User: An exposed tryptophan on a β-strand catches my eye on this target, the DUF1093 domain-containing protein from Pediococcus acidilactici. I want to learn what a nanobody needs in order to bind around it. Here are the two chains, each numbered sequentially.

Target: MGKKGLLLALISVLLLTFWKYYDDNYRYDTAYAVVKENPKAKRHIWRDEKNHQEVSYTFKYKFHFVLNNGEERDINYYLVKDKPVPLKMGKIVKAGINKEYVISKLQGVAGGHLPDNVKQKLE

Starting nanobody: QVQLVESGGGLVQAGGSLRLSCAASGFIFFIFSEGWYRQAPGKEREFVAAISGIDNKKYYADSVKGRFTISRDNAKNTVYLQMNSLKPEDTAVYYCAVSLQLDGYPPVAPDYWGQGTQVTVSS

Predicted starting complex, target first:
Amino acid sequence: MGKKGLLLALISVLLLTFWKYYDDNYRYDTAYAVVKENPKAKRHIWRDEKNHQEVSYTFKYKFHFVLNNGEERDINYYLVKDKPVPLKMGKIVKAGINKEYVISKLQGVAGGHLPDNVKQKLE
Amino acid sequence: QVQLVESGGGLVQAGGSLRLSCAASGFIFFIFSEGWYRQAPGKEREFVAAISGIDNKKYYADSVKGRFTISRDNAKNTVYLQMNSLKPEDTAVYYCAVSLQLDGYPPVAPDYWGQGTQVTVSS
Repeated sequence: MGKKGLLLALISVLLLTFWKYYDDNYRYDTAYAVVKENPKAKRHIWRDEKNHQEVSYTFKYKFHFVLNNGEERDINYYLVKDKPVPLKMGKIVKAGINKEYVISKLQGVAGGHLPDNVKQKLE
Repeated sequence: QVQLVESGGGLVQAGGSLRLSCAASGFIFFIFSEGWYRQAPGKEREFVAAISGIDNKKYYADSVKGRFTISRDNAKNTVYLQMNSLKPEDTAVYYCAVSLQLDGYPPVAPDYWGQGTQVTVSS
């Protein structure tokens, strides 16, 4: 392999490294999950910068997401709300996800608006 | 992947000031909540201050209220902790942390932690 061939190989490795970084950190996909847990609320008390007391409630979920292409991922999520009411069991939620975490707010989805391949894998 | 690097710690006399920095990479910086925690020898890690991702709301522990200020610079992916009127009891290792939460509350279960920076306040 000559010097020009070695340079092209190094450039290719750099380009693949950059693409993997982008794919791992910035690319996201729409995914769907069914709420299958009813976690207990964990109460937290906070003081804002004006010394006002705020109360929040945390619910820990492990979602089994199904992507539009049928790929499946398990992702942990902490839902934090101002009321001690978890997500309803059996509710279908939609979010943007990457390989490691949820990057958009959860949205409720009516069952008739699910892609067919997603419906099959959700149950 | 996610990296948090603290800097700005050191030795300072009581009544003095320090500014800590936390440089962040590997995630979408402005949508997640970041915070500062500290751990003194022989004690559990405790919450110091936080800034929420989307809402930019700031929260403080009672022990630092009025003396410490959290801020962030989204263009630099950096969170700051300005510590004024330092006391010997502020002596600790200070940790930057991020929770992959998409709400307006402080990190309740940080997923990622920095290595820590030592702050020592002499009398």

How does the starting nanobody meet that tryptophan?

Reply: The tryptophan is target W46, and binder residues F47, Y59 and P106 all pack against it. Around it, binder K58 and Y60 pair with the strand backbone at E49 and R47, and binder D62 forms a salt bridge with R47. The CDR3 loop reaches V80 and the target loop Y101-K105. The binding effects discussed here, like the structures, are plausible but purely computed; none is measured.

User: Take the starting design as the template. What about the mutant K58R/Y105A/P106S/A109Y? K58 lies against E49, Y105 against S56 and V80, P106 against W46, and A109 against Y78.

Reply: This mutant ranks worse, so the template stays. The model gives no reliable placement for it, so new contacts can't be read. One possible reason is that A109Y forces a large ring into a spot where a small alanine fits against Y78, but four mutations came together and none can be singled out.

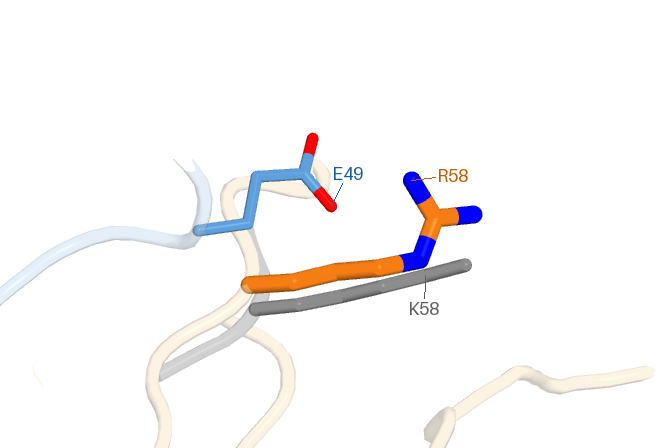
Close-up of K58R, with the old side chain in gray, the new one in orange and target residue E49 in blue. The close-ups each come from a single predicted structure, whose polar contacts are dashed; the discussion ignores those that don't recur across predictions.

User: And L100G/Y105K? In the template, L100 covers Y101, while Y105 sits by S56 and V80.

Reply: A predicted loss, and the template is kept. Again the binding pose is too uncertain to describe. Glycine has no side chain with which to cover Y101, and lysine puts a charge near the apolar V80; either could plausibly contribute.

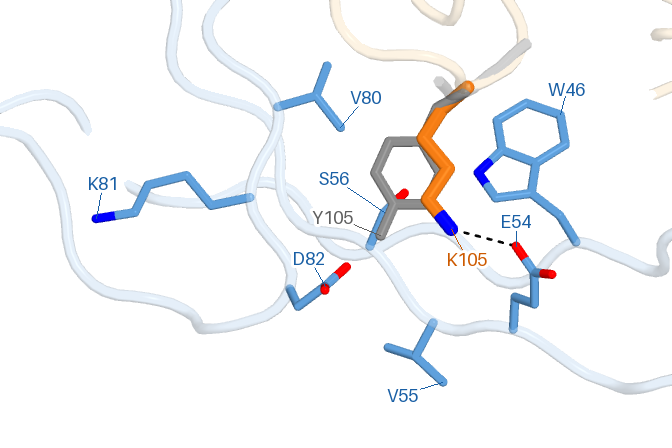
Close-up of Y105K near target residues W46, E54, S56 and V80.

User: Now Y59R/L100R. Y59 packs against W46 and D48 and hydrogen-bonds to E54; L100 still rests on Y101.

Reply: This double mutant is predicted to bind more tightly and becomes the template. R59 keeps its contact with W46 and forms a salt bridge with E54, while R100 still lies against Y101. Nearby, K58 trades its backbone hydrogen bond with E49 for a salt bridge, and the Q101 side chain now packs on Y77 and hydrogen-bonds to the backbone of Y78. The likely reason is added positive charge facing an acidic patch, though the two mutations aren't separated.

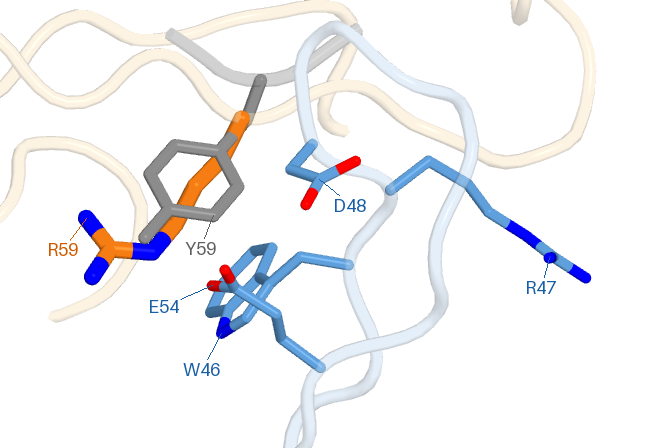
Close-up of Y59R beside target residues W46, R47, D48 and E54.

User: From this template, what does F27V/R59N do? F27 now packs on Y21, and R59 holds W46 and E54.

Reply: It is predicted to be deleterious, so the template is unchanged. No dependable pose emerges. Asparagine is neutral and cannot replace arginine's salt bridge with E54, and valine lacks the ring that meets Y21. Both may matter.

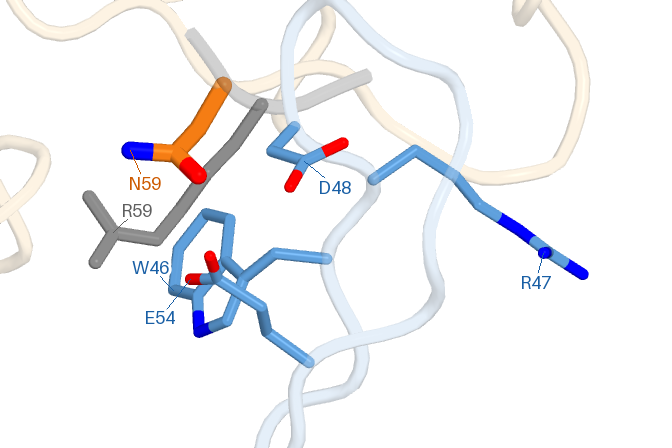
Close-up of R59N beside target residues W46, R47, D48 and E54.

User: Next is L102D/D103N/Y105I/D111V. L102 touches I103 and S104, D103 hydrogen-bonds to Y77, D111 packs on Y101, and Y105 has no lasting contact in this template.

Reply: The mutant ranks worse, and the template stands. Its interface isn't predicted with confidence, and the contacts don't show which of the four mutations is to blame.

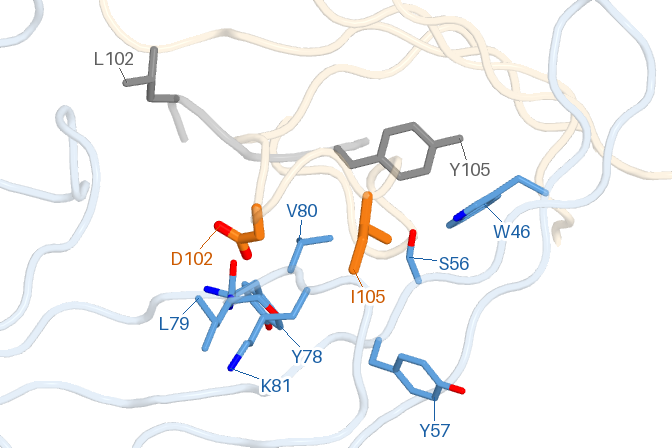
Close-up of L102D and Y105I, laid onto the earlier design's pose, near target residues W46, S56, Y78, V80 and I103's neighbouring strand residues Y57, L79 and K81.

User: What about the single mutation I31R, at a CDR1 position with no steady target contact?

Reply: It is predicted to be neutral, and the template is retained. R31 finds no steady contact either, which probably explains why the swap matters so little here.

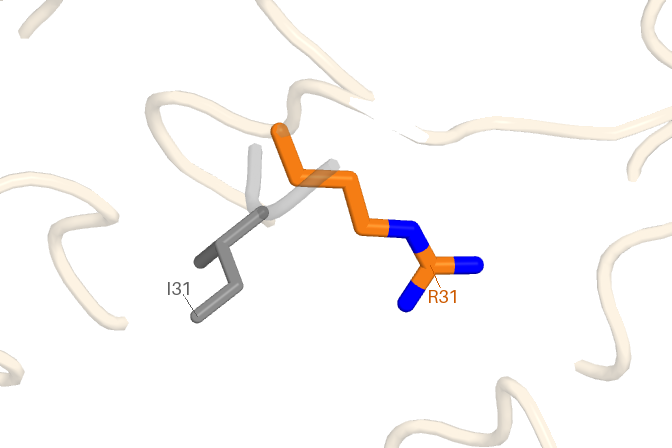
Close-up of I31R, with no target residue close enough to be drawn.

User: Consider F30S/L102R/D103G/Y105P. F30 packs on N25 and Y26, L102 on I103 and S104, and D103 hydrogen-bonds to Y77; Y105 remains without a steady partner.

Reply: Predicted binding is about the same, so the template doesn't change. S30 and G103 lose their target contacts, R102 keeps only I103, and P105 grazes Y78 and V80. Perhaps the lost contacts contribute little, or small effects cancel; the grouping hides which.

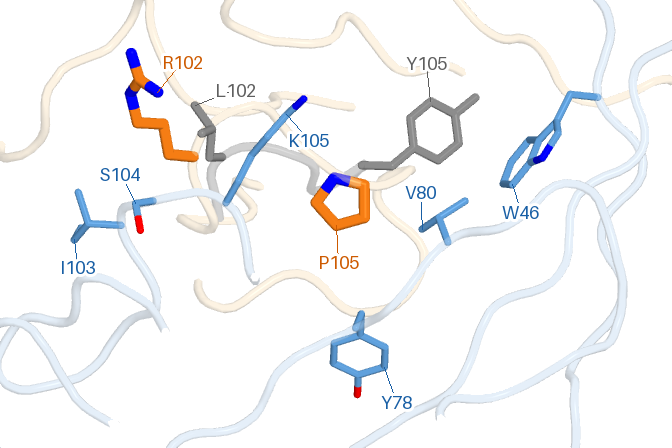
Close-up of L102R and Y105P near target residues W46, Y78, V80, I103, S104 and K105.

User: Then L102S alone, replacing the leucine that meets I103 and S104?

Reply: No real change is predicted, and the template stays. S102 still touches I103, and its side chain hydrogen-bonds to that residue's backbone. This polar contact may make up for the lost bulk.

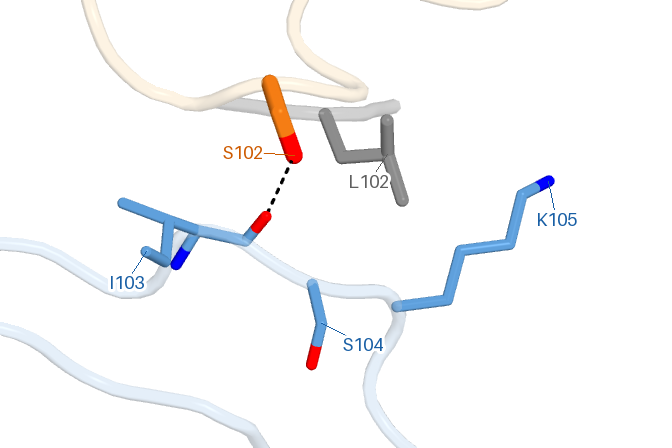
Close-up of L102S near target residues I103, S104 and K105.

User: How does F27W/Q101I fare? F27 packs on Y21; Q101 lies on Y77 and hydrogen-bonds to the backbone of Y78.

Reply: It is predicted to bind more weakly, leaving the template in place. The model doesn't settle on a pose. Isoleucine's side chain cannot hydrogen-bond, so losing the link to Y78 is a plausible cause, though F27W may share the blame.

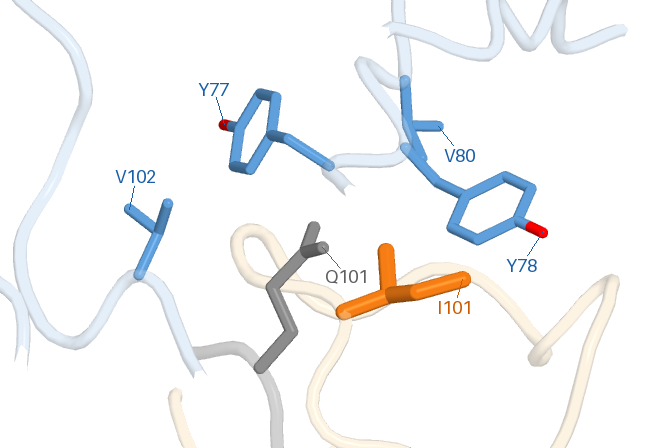
Close-up of Q101I, laid onto the earlier design's pose, near target residues Y77, Y78, V80 and V102.

User: And R100Q/Q101V/Y105F/P107Y? R100 packs on Y101 and Q101 holds Y77 and Y78, while Y105 and P107 have no steady contacts.

Reply: Another predicted loss; the template is kept. The new contacts can't be trusted. Valine, like isoleucine, cannot supply the side-chain hydrogen bond to Y78, which may be part of the reason, but three other mutations accompany it.

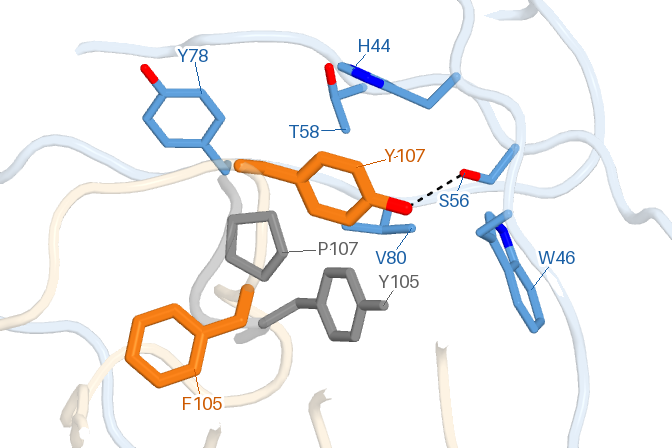
Close-up of Y105F and P107Y near target residues H44, W46, S56, T58, Y78 and V80.

User: Try L102Y on its own, again replacing the leucine against I103 and S104.

Reply: This mutation is predicted to be beneficial, and the mutant becomes the template. Y102 packs on I103, S104 and K105, and its backbone pairs with that of V102. F32 also reaches I103 and R100 hydrogen-bonds to Y101, while D103 lets go of Y77. The larger aromatic side chain likely covers more of the target loop, and here the gain belongs to one mutation.

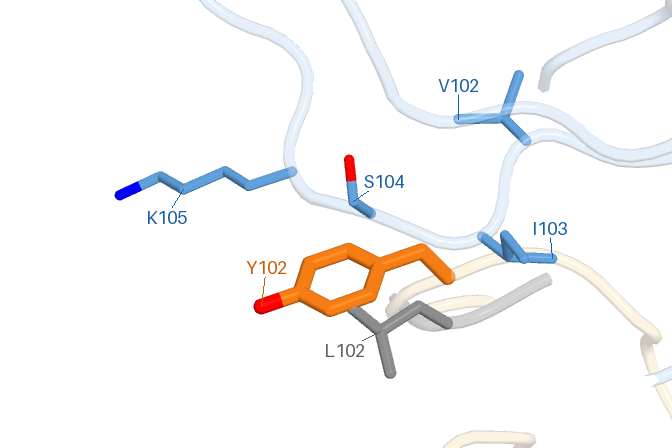
Close-up of L102Y near target residues V102, I103, S104 and K105.

User: On that template, what about E34M/R59Y/Y102R/A109P? E34 has no steady target contact, R59 holds W46 and E54, Y102 lies along V102-K105, and A109 meets Y78.

Reply: The mutant ranks worse, so the template remains. Y59 keeps W46 but not the salt bridge with E54. R102 keeps the backbone pairing with V102 but packs only on I103. P109 still meets Y78, and M34 touches nothing. R100 gains a salt bridge with E100, F32 shifts from I103 to Y101, and F47 loses W46. The reduced contact at 59 and 102 may outweigh the new salt bridge.

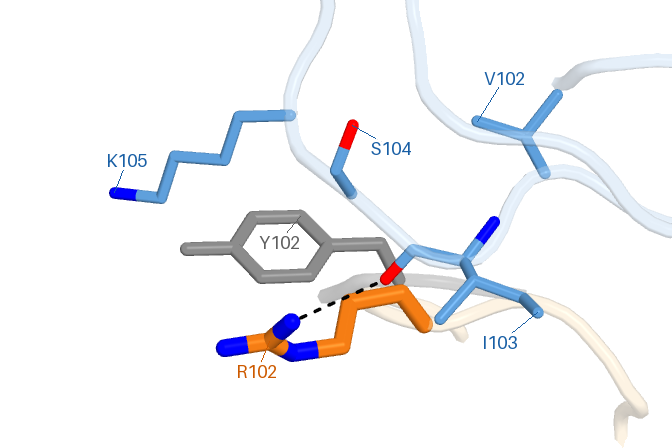
Close-up of Y102R near target residues V102, I103, S104 and K105.

User: Next, I31R/G104L/Y105P/P106W. I31 only grazes I103, Y105 packs on V80, and G104 and P106 have no steady contacts in this template.

Reply: A predicted gain, and this mutant is the new template. W106 packs on H44, S56, T58 and V80, P105 keeps V80, L104 brushes Y78 and V80, and the R31 side chain hydrogen-bonds to the backbone of N25. D111 gains Y101, but the R59-E54 salt bridge, the R100-Y101 hydrogen bond and F32's contact with I103 disappear. The broad new tryptophan surface is the likeliest contributor, though it isn't tested alone.

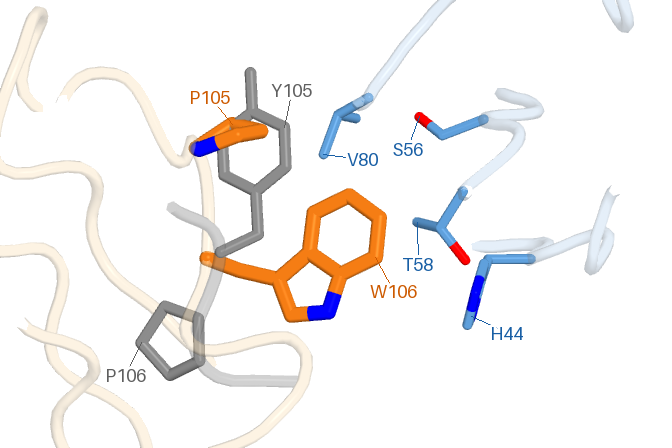
Close-up of Y105P and P106W near target residues H44, S56, T58 and V80.

User: What does I28T do by itself? I28 packs on Y21 and Y26.

Reply: It is predicted to be neutral, so the template holds. T28 makes only light contact with Y21 and N25. The smaller side chain gives up packing, apparently at little cost.

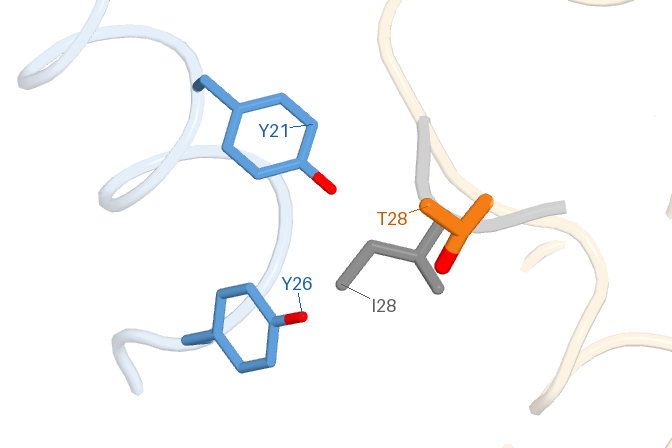
Close-up of I28T near target residues Y21 and Y26.

User: And I28T/E34M/G53S/D103G? I28 is as before, and the other three positions have no steady target contacts.

Reply: This combination ranks better and becomes the template. T28 now hydrogen-bonds to N25 and packs on Y26, R100 forms a salt bridge with E100, and F32 packs on Y101, while D111 leaves Y101. M34, S53 and G103 still touch nothing steadily. The added polar and charged contacts may help, but I28T alone is neutral, so the gain can't be assigned to it.

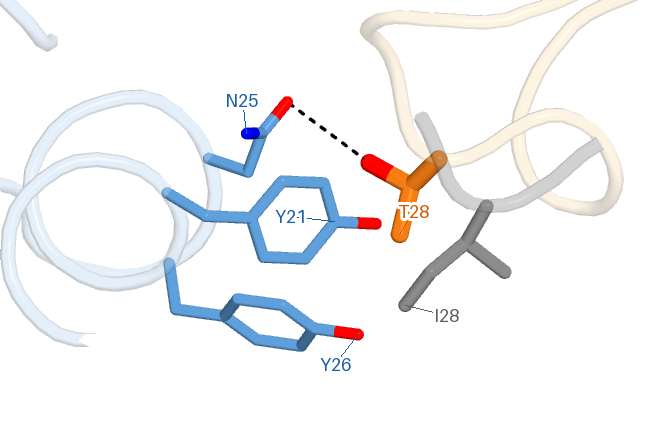
Close-up of I28T near target residues Y21, N25 and Y26.

User: Which design is best overall?

Reply: That last mutant is, and it ranks far better than the starting nanobody.

Best design: QVQLVESGGGLVQAGGSLRLSCAASGFTFFRFSMGWYRQAPGKEREFVAAISSIDNKKRYADSVKGRFTISRDNAKNTVYLQMNSLKPEDTAVYYCAVSRQYGLPWPVAPDYWGQGTQVTVSS

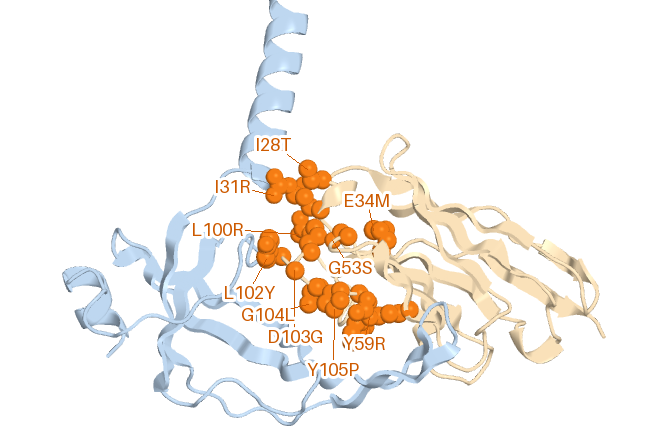
The whole complex, with the target in pale blue, the binder in pale orange and the side chains that differ from the start as orange spheres.

User: So what does this target want from a binder?

Reply: The predictions favor three things.

First, a broad aromatic side chain on the target loop V102-K105. Tyrosine at binder position 102 is the clearest lesson, because it gains alone; serine is neutral alone, and aspartate and arginine bring no gain in the groups tested.

Second, CDR3 contacts along the strands. Tryptophan at 106 appears to suit H44, S56, T58 and V80, though it arrives with other mutations. Q101 is worth keeping for its side-chain bond to the backbone of Y78: isoleucine and valine there appear only in losing mutants. A109 is best left small, since tyrosine and proline fare no better.

Third, charge that matches the target. Lysines and arginines at 57-59 face E49 and E54, R100 faces E100, and D62 faces R47. In the best design K57, not R59, bridges E54, while R59 packs on W46. Asparagine or tyrosine at 59, and glycine or glutamine at 100, occur only in losing groups once arginine or leucine is replaced.

Position 105 is less clear: alanine, lysine, isoleucine and phenylalanine all sit in losing groups, while proline appears in one neutral and one winning group. At 28, threonine is tolerated, and its benefit seems to depend on its companions.